Q: What chemical problem does this site on the YolD-like protein from Paenibacillus pini pose?

A: A largely helical surface mixes exposed hydrophobic side chains with acids and bases. A binder must cover the greasy parts without burying charges unpaired. All structures and binding effects here are predictions from modelled interfaces, not measurements.

Q: Here are the sequences.

Target: MQNKDSRVKPIIDEQQWQLVEEALGSSFRERVRVTLIIFDPFEDKQLSGVVTTVNTHLKEIKLSYDDDFSWIKFSDILSAYT

Starting antibody Fv: VH: QVQLVQSGAEVKKPGSSVKVSCKASGYTKGFNEMHWVRQAPGQGLEWMGWILINFEDTQYNEKFKGRVTITADKSTSTAYMELSSLRSEDTAVYYCARLIDNSLYWGQGTTVTVSS VL: DIQMTQSPSSLSASVGDRVTITCKASQNIDSYLAWYQQKPGKAPKSLISSASTLQSGVPSRFSGSGSGTDFTLTISSLQPEDFATYFCQQSYSDTYTFGQGTKVEIK

Predicted starting complex, target first:
Amino acid sequence: MQNKDSRVKPIIDEQQWQLVEEALGSSFRERVRVTLIIFDPFEDKQLSGVVTTVNTHLKEIKLSYDDDFSWIKFSDILSAYT
Amino acid sequence: QVQLVQSGAEVKKPGSSVKVSCKASGYTKGFNEMHWVRQAPGQGLEWMGWILINFEDTQYNEKFKGRVTITADKSTSTAYMELSSLRSEDTAVYYCARLIDNSLYWGQGTTVTVSS
Amino acid sequence: DIQMTQSPSSLSASVGDRVTITCKASQNIDSYLAWYQQKPGKAPKSLISSASTLQSGVPSRFSGSGSGTDFTLTISSLQPEDFATYFCQQSYSDTYTFGQGTKVEIK
């Protein structure tokens, strides 16, 4: 359940968007791990994996781990680094 | 305000290749998705393929698969389309177009004429 | 591939007429449909995205509607500058397709 003071998604600037996009691209092209900071209404989440798929229709990326994966909406990503 | 500027017109002989460039200016959020579309004289629009520039991921219309190569140079914000084994029926205006908010925003077009 | 079929292929109309162009998709594309205007010798210009969202700088006489498989572009009062060819386009799948175009001629 959300509390009444849950956070709203921050607006990140153009420079931060470019850094996120570059990190995702590098992970996809080079098959290297990327660490993502992902918005959550209560507390930011951190996930690490390799970007293995991009769904341009849904604006999502597939972040793959050794034996599992997550679909991450691009709009939820606050920062990314390899 | 995204602006796309394409390379100049080309006249080519059958069997040769052409490489058209498309330089983008202005930033847009989201995936850097660039499309290539051609239009033969008096005809409709024919989608050729796209590239996600930051991912170097591509998709091609099966009609052109094997003859078309779409690439990009992220450092210069330039996309390229190369069409090989040209024939007279490849005579067309070739457009690049950037996908923004589910709509394409088009370059000025590059006329490619294939003739003996 | 998703086929996009426009109707009619061409039409003649007078200034002030209400013009309706339809676009039918061979399968459900939700609202992932855009409309473009192309004048002779020029690149296509975006009119409407997401079936009904009017693009910046496009006159309010243009409107779009529909979802699923059946879509409509309407020009409520045709102006002399509206004679052009109009194309619909789906972005639902990874492989984009255009309708064959509708040429609007002023009578």
């Amino acid at each position: 359940m959300q509390n009444k003071d849950s956070r709203v998604k921050p607006i990140i600037d153009e420079q931060q968007w470019q850094l996120v996009e570059e990190a995702l691209g590098s992970s996809f092209r080079e098959r290297v791990r990327v660490t993502l900071i992902i918005f959550d209404p209560f507390e930011d989440k951190q996930l690490s994996g390799v970007v293995t798929t991009v769904n341009t229709h849904l604006k999502e990326i597939k972040l793959s781990y050794d034996d599992d994966f997550s679909w991450i909406k691009f709009s939820d990503i606050l920062s990314a680094y390899t | 305000q995204v602006q796309l500027v394409q390379s100049g017109a080309e006249v080519k002989k059958p069997g040769s290749s052409v490489k058209v460039s498309c330089k983008a200016s202005g930033y847009t959020k989201g995936f850097n998705e660039m499309h290539w579309v051609r239009q033969a004289p008096g005809q409709g629009l024919e989608w050729m393929g796209w590239i996600l520039i930051n991912f170097e991921d591509t998709q091609y219309n099966e009609k052109f698969k094997g003859r078309v190569t779409i690439t990009a140079d992220k450092s210069t914000s330039t996309a390229y389309m190369e069409l090989s084994s040209l024939r007279s029926e490849d005579t067309a205006v070739y457009y690049c177009a950037r996908l923004i908010d589910n709509s394409l925003y088009w370059g000025q077009g590059t006329t490619v004429t294939v003739s003996s | 591939d998703i086929q996009m079929t426009q109707s009619p292929s061409s039409l003649s109309a007078s200034v002030g007429d209400r013009v309706t162009i339809t676009c039918k998709a061979s399968q459900n594309i939700d609202s992932y449909l855009a409309w473009y205007q192309q004048k002779p010798g020029k690149a296509p210009k975006s009119l409407i995205s997401s079936a009904s969202t009017l693009q910046s700088g496009v006159p309010s006489r243009f409107s779009g509607s529909g979802s699923g498989t059946d879509f409509t572009l309407t020009i409520s009062s045709l102006q002399p500058e509206d004679f052009a060819t109009y194309f619909c386009q789906q972005s639902y799948s990874d492989t984009y397709t255009f309708g064959q175009g509708t040429k609007v001629e002023i009578k």

Where does the binder sit?

A: Mainly, its first two heavy-chain loops meet the target. CDR-H1 reaches Glu14, Trp17, Glu21 and Phe74, while CDR-H2 covers Leu24, Phe28 and Val54. Numbering is sequential along each chain. H: and L: mark the binder's heavy and light chains, and unprefixed residues are the target's. Each candidate is built on the incumbent, the best design so far.

Q: Is the H:G30L + H:F31Y + H:E56W candidate going to bind worse?

A: Yes, far worse, by prediction. No reliable pose emerges. Originally, H:Gly30's backbone hydrogen-bonds to Glu21, H:Phe31 lies against Val54, Lys59, Ile61 and Phe74, and H:Glu56 meets Arg29. Every swap adds bulk, so crowding is plausible, but none can be singled out.

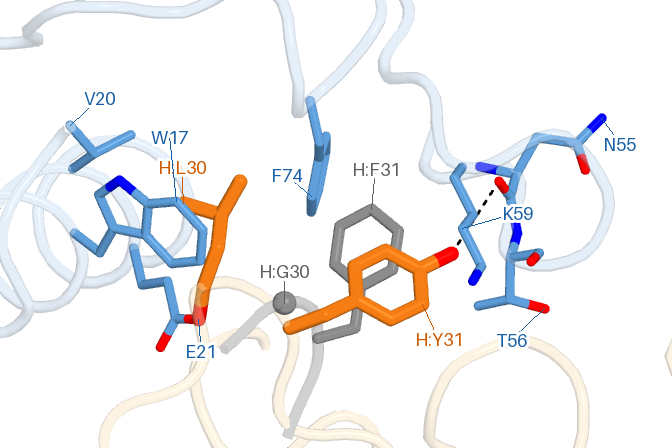
H:F31Y and H:G30L near Trp17, Glu21 and Phe74, with old side chains gray, new ones orange and target residues blue. In every panel, a dashed line is a polar contact in that particular model; only those that persist from model to model count as bonds in the text.

Q: Does H:L52M strengthen or weaken the complex?

A: It weakens it in the model. Either side chain at this CDR-H2 position rests on Val54 and Thr56, so the contacts offer no explanation. Branched leucine may fit more snugly than flexible methionine.

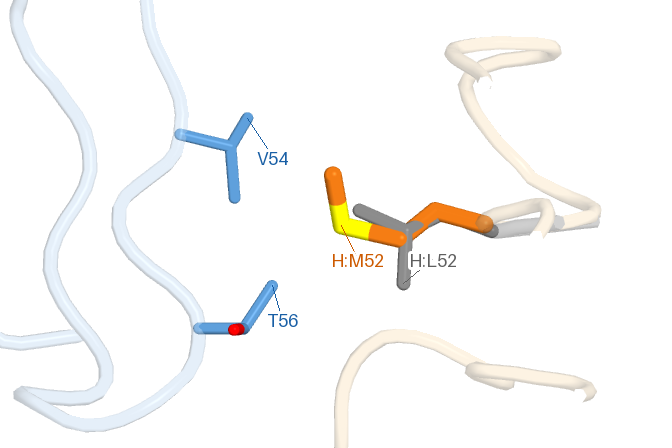
H:L52M beside Val54 and Thr56.

Q: Is H:N54R + L:Y32F a weaker or stronger partner?

A: Weaker, the prediction suggests. Arginine replaces H:Asn54's hydrogen bond to Glu21 with salt bridges to Glu21 and Glu22, while H:Gly30's backbone bond shifts from Glu21 to Trp17. L:Phe32 meets His57 as tyrosine does. Exposed salt bridges may not repay the water they displace, though either swap could be responsible.

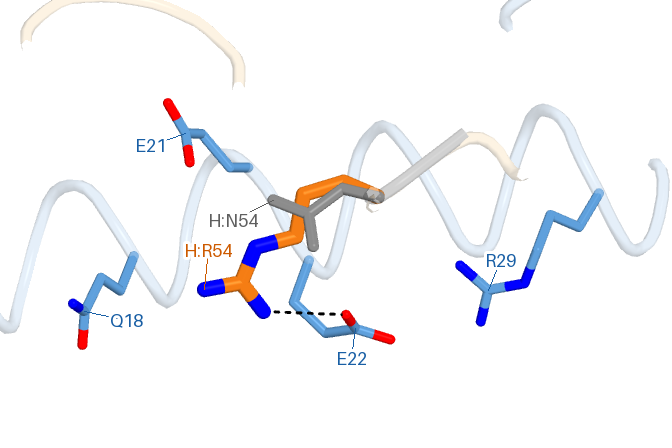
H:N54R with Glu21, Glu22 and Arg29.

Q: My colleague thinks H:E33D + H:L52F + L:Y92P binds more poorly than the incumbent. Is that true?

A: Yes, it is predicted to be much poorer. Its placement is uncertain. In the incumbent, H:Glu33 only grazes Thr56, and L:Tyr92 just brushes His57. A ring may overfill H:Leu52's space against Val54 and Thr56, or proline may distort CDR-L3.

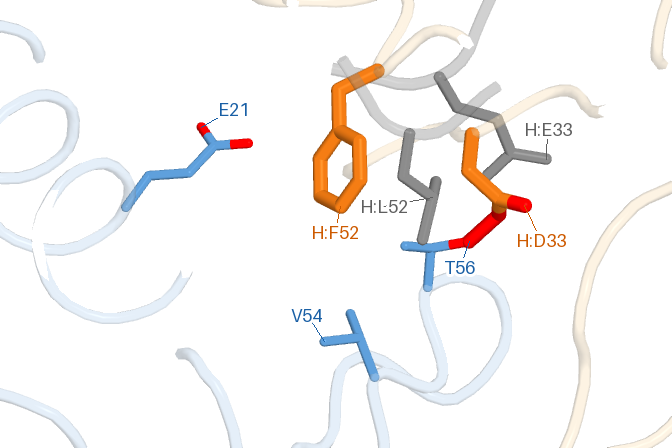
H:L52F and H:E33D near Glu21, Val54 and Thr56.

Q: How does L:Y32D change affinity?

A: It probably raises it, and this candidate becomes the incumbent. The CDR-L1 tyrosine leans on His57, whereas aspartate hardly reaches it, and H:Glu33 now settles against Thr56. Removing the ring may let the heavy chain seat better.

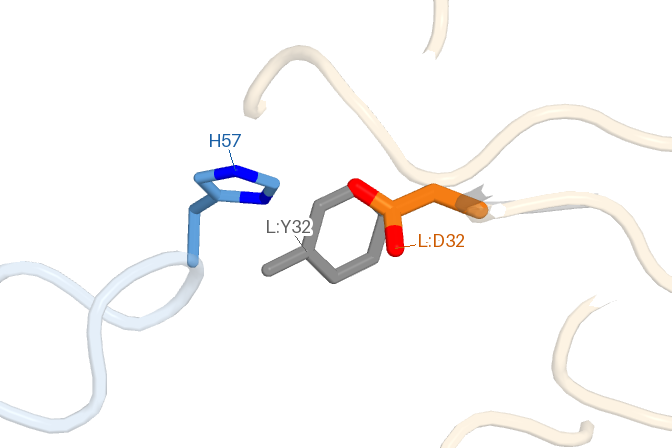
L:Y32D beside His57.

Q: Predict the direction in which H:G30E + H:N54D shifts affinity.

A: Downward, and likely steeply. The model finds no dependable pose. The original residues make backbone hydrogen bonds, H:Gly30 to Glu21 and H:Asn54 to Arg29. Both swaps bring carboxylates near Glu21 and Glu22, so repulsion is a reasonable inference.

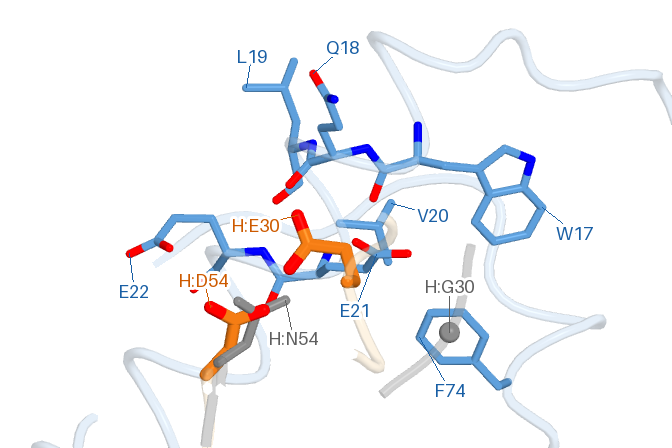
H:G30E and H:N54D laid onto the incumbent's pose, near Trp17, Glu21 and Glu22.

Q: Is H:G30S + H:D57W going to bind worse?

A: Yes, worse, as computed. H:Ser30 loses glycine's backbone bond to Glu21, although H:Asn54 now leans on that residue. H:Trp57 keeps aspartate's contact with Phe28 and adds Val54. The bulky indole might displace the loops, despite covering more surface.

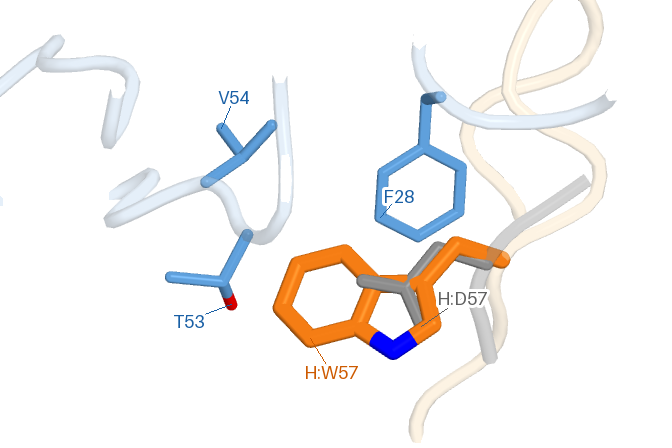
H:D57W with Phe28, Thr53 and Val54.

Q: Does H:F55H + L:Y92S strengthen or weaken the complex?

A: It is predicted to weaken it greatly. No convincing pose remains. The incumbent's H:Phe55 covers Leu24, Gly25, Phe28 and Val54, a greasy patch that probably suits polar histidine poorly. Serine also removes the L:Tyr92 ring, which by now rests on His57 alongside a backbone hydrogen bond.

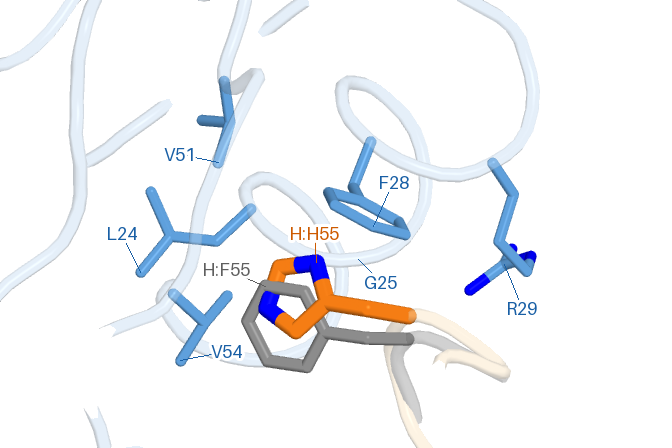
H:F55H laid onto the incumbent's pose, among Leu24, Gly25, Phe28 and Val54.

Q: Is H:Y27L + H:F31N a weaker or stronger partner?

A: Far weaker, the model suggests. It cannot be placed with confidence. H:Tyr27 lies along Glu14 and Gln18 and hydrogen-bonds to Glu21, which leucine's side chain cannot do. Asparagine puts a polar amide where H:Phe31 meets Val54, Lys59 and Phe74, probably a poor match for that largely nonpolar spot.

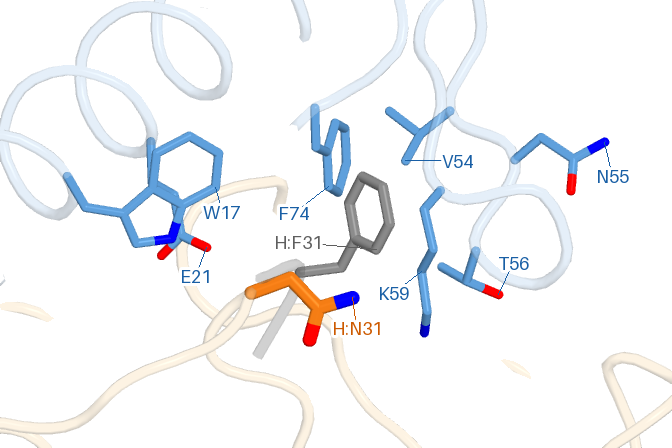
H:F31N near Val54, Lys59 and Phe74.

Q: My colleague expects H:F31L + H:N54Y to bind more poorly than the incumbent. Do you agree?

A: No, it is predicted to bind more strongly, and it takes over. H:Leu31 keeps Phe74 but gives up Val54 and Lys59. H:Tyr54 retains the backbone bond to Arg29, lies across Glu21 and Glu22, and hydrogen-bonds to Gln18. H:Gly30's backbone gains a bond to Trp17. Tyrosine plausibly suits this helix by offering both a flat surface and a polar tip, but the swaps share the credit.

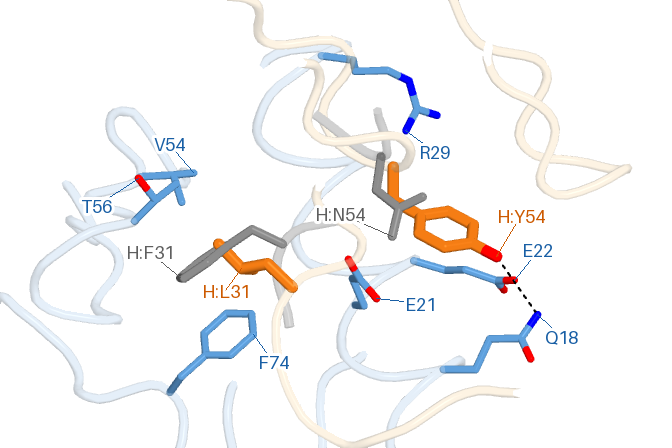
H:F31L and H:N54Y with Gln18, Glu21, Glu22 and Phe74.

Q: How does H:L31Y + H:Y54F + H:N102S change affinity?

A: It probably lowers it. H:Tyr31 adds Val54, Lys59 and hydrogen bonds to the backbone of Lys59 and Glu60, and H:Lys29 gains Trp17. However, H:Phe54 loses the bond to Gln18, and H:Ser102 gives up asparagine's faint touch on Lys59. The missing hydroxyl or the larger residue at H:31 may outweigh the gains.

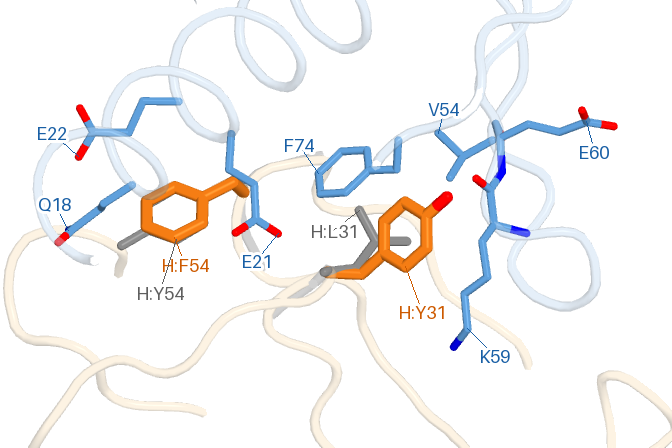
H:L31Y and H:Y54F with Gln18, Lys59, Glu60 and Phe74.

Q: Which way does H:G30S + H:N102D shift affinity?

A: Likely upward, giving a new incumbent. H:Ser30 keeps the backbone bond to Trp17. In CDR-H3, H:Asp102 turns a marginal contact with Lys59 into a salt bridge, an attractive explanation. H:Tyr27 also gains Gln15, while H:Asn32 and H:Tyr54 make new contacts with Gln18.

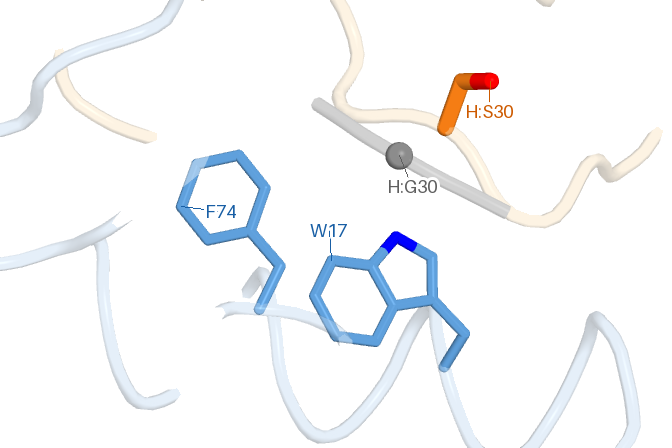
H:G30S near Trp17 and Phe74.

Q: Is H:T28V + H:D57L going to bind worse?

A: No, about equally in the prediction, so the incumbent stays. Threonine and valine at H:28 both merely skim the target, and H:Leu57 rests on Phe28 as aspartate does. The recently gained Gln15 and Gln18 contacts vanish, so they may matter little, or leucine may compensate.

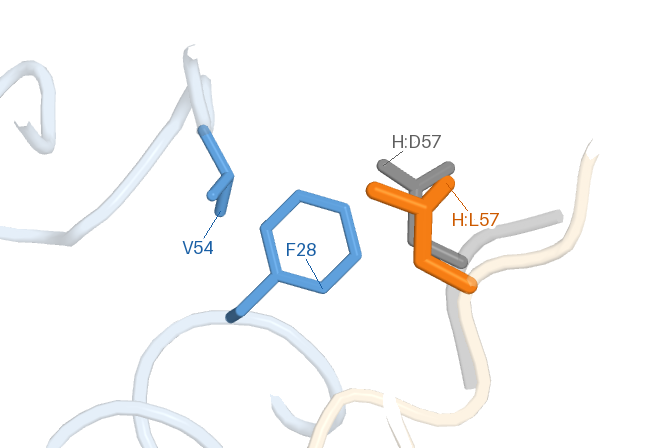
H:D57L beside Phe28 and Val54.

Q: Does H:T28V + H:L31F strengthen or weaken the complex?

A: It weakens the modelled complex. H:Val28 stays peripheral. H:Phe31 adds Leu24, Val54 and Ile61 to leucine's Glu21 and Phe74, but H:Tyr27 loses Gln15 and Gln18, and H:Asn32 loses its Gln18 bond. Since valine is tolerated in the previous candidate, suspicion falls on the ring, which may push CDR-H1 out of place.

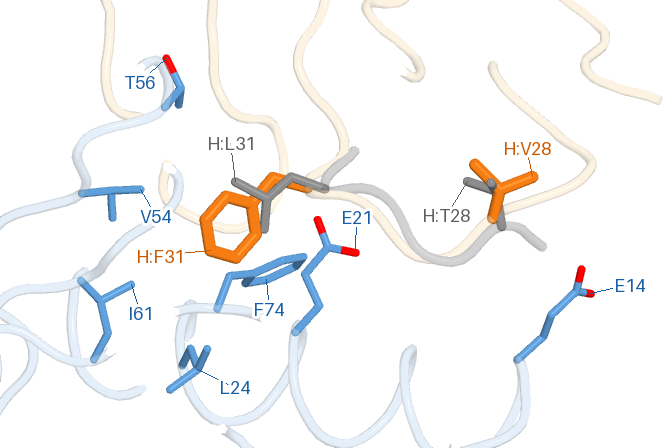
H:L31F and H:T28V with Glu14, Leu24, Val54 and Phe74.

Q: Is H:Y27K + H:K29R + H:D57L a weaker or stronger partner?

A: Stronger, by prediction, and all three swaps carry forward. H:Lys27 keeps Glu14 and Gln15 but drops Gln18, as does H:Asn32. H:Arg29 keeps Glu14 and reaches Ile11, giving up Asp13 and a bond to Ile12's backbone. H:Leu57 still covers Phe28. Extra positive charge may suit this acidic stretch, although no new salt bridge appears and no swap is isolated.

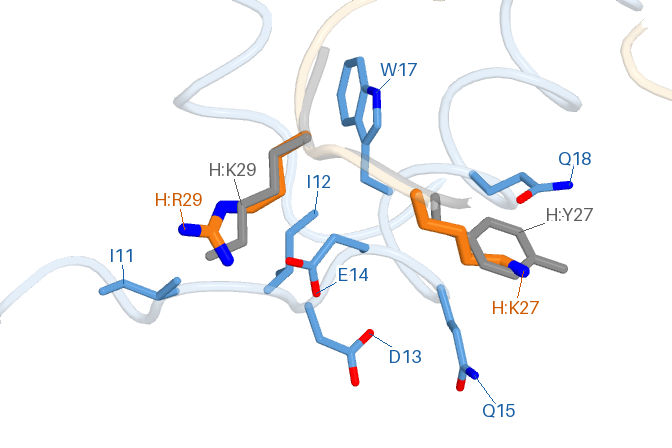
H:K29R and H:Y27K near Ile11, Asp13, Glu14 and Gln15.

Q: Is my colleague right that H:S30G binds more poorly than the incumbent?

A: No, predicted binding is comparable, and serine stays. Both residues bond to Trp17 through the backbone, so the hydroxyl seems dispensable. That suggests H:Asp102 supplies the earlier gain, and H:Trp57 the earlier loss, when each is paired with H:G30S.

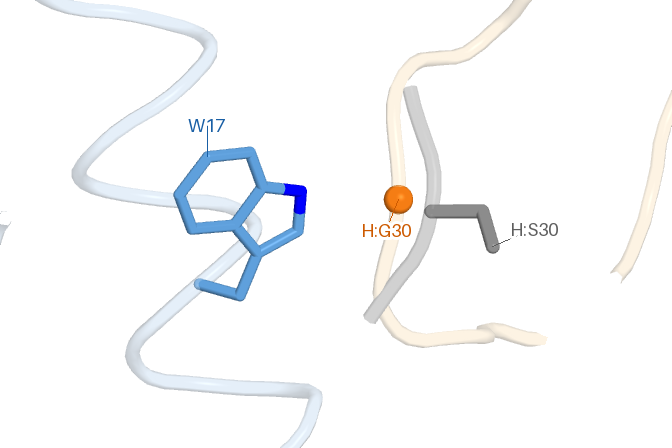
H:S30G beside Trp17.

Q: How does H:R29F + H:Y54L change affinity?

A: It probably lowers it sharply. No trustworthy pose results. Phenylalanine removes H:Arg29's charge beside Ile11 and Glu14. Leucine lacks both the ring that H:Tyr54 lays over Glu21 and Glu22 and its hydroxyl for Gln18. Purely hydrophobic replacements seem ill suited to these polar surroundings.

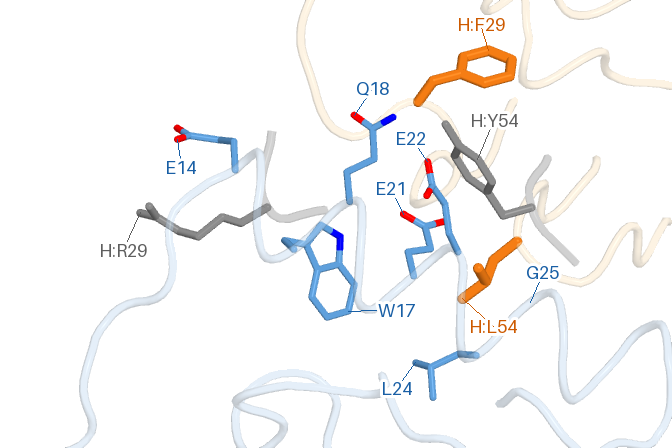
H:Y54L and H:R29F laid onto the incumbent's pose, near Glu14, Gln18, Glu21 and Glu22.

Q: Which design is best overall?

A: The one carrying H:Y27K + H:K29R + H:G30S + H:F31L + H:N54Y + H:D57L + H:N102D + L:Y32D. It is predicted to bind far better than the start, with a confidently modelled interface.

Final sequence: VH: QVQLVQSGAEVKKPGSSVKVSCKASGKTRSLNEMHWVRQAPGQGLEWMGWILIYFELTQYNEKFKGRVTITADKSTSTAYMELSSLRSEDTAVYYCARLIDDSLYWGQGTTVTVSS VL: DIQMTQSPSSLSASVGDRVTITCKASQNIDSDLAWYQQKPGKAPKSLISSASTLQSGVPSRFSGSGSGTDFTLTISSLQPEDFATYFCQQSYSDTYTFGQGTKVEIK

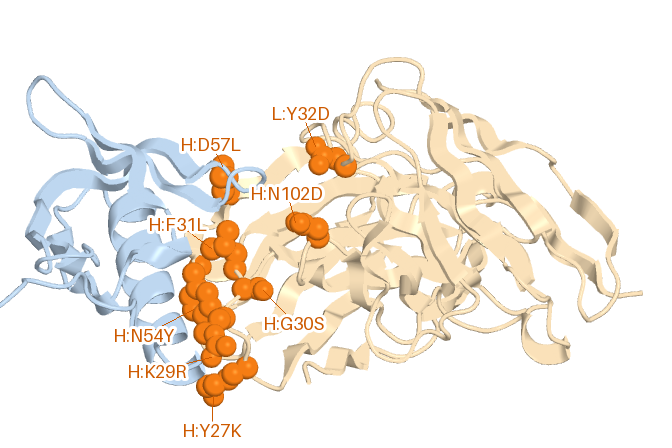
The final complex, with the target pale blue, the binder pale orange and side chains that differ from the start as orange spheres.

Q: What does this target want from a binder?

A: The predictions favor well-fitted hydrophobic side chains: H:Phe55 on the Leu24 and Phe28 patch, H:Leu52 on Val54 and Thr56, and H:Leu31 against Trp17 and Phe74. Along the helix, they favor H:Tyr54 spanning Gln18 to Glu22 and a small residue at H:30, whose backbone bonds to Trp17. H:Asn32 adds hydrogen bonds to Glu21. At the edges, they favor basic H:27 and H:29 near Glu14, an acid at H:102 for Lys59, and aspartate over tyrosine at L:32.

They disfavor acids facing Glu21 and Glu22, polar residues on the greasy patches, and extra bulk at H:30, H:31 or H:52, though much of that rests on combined swaps. Throughout, fit and matching chemistry appear to matter more than touching additional target residues.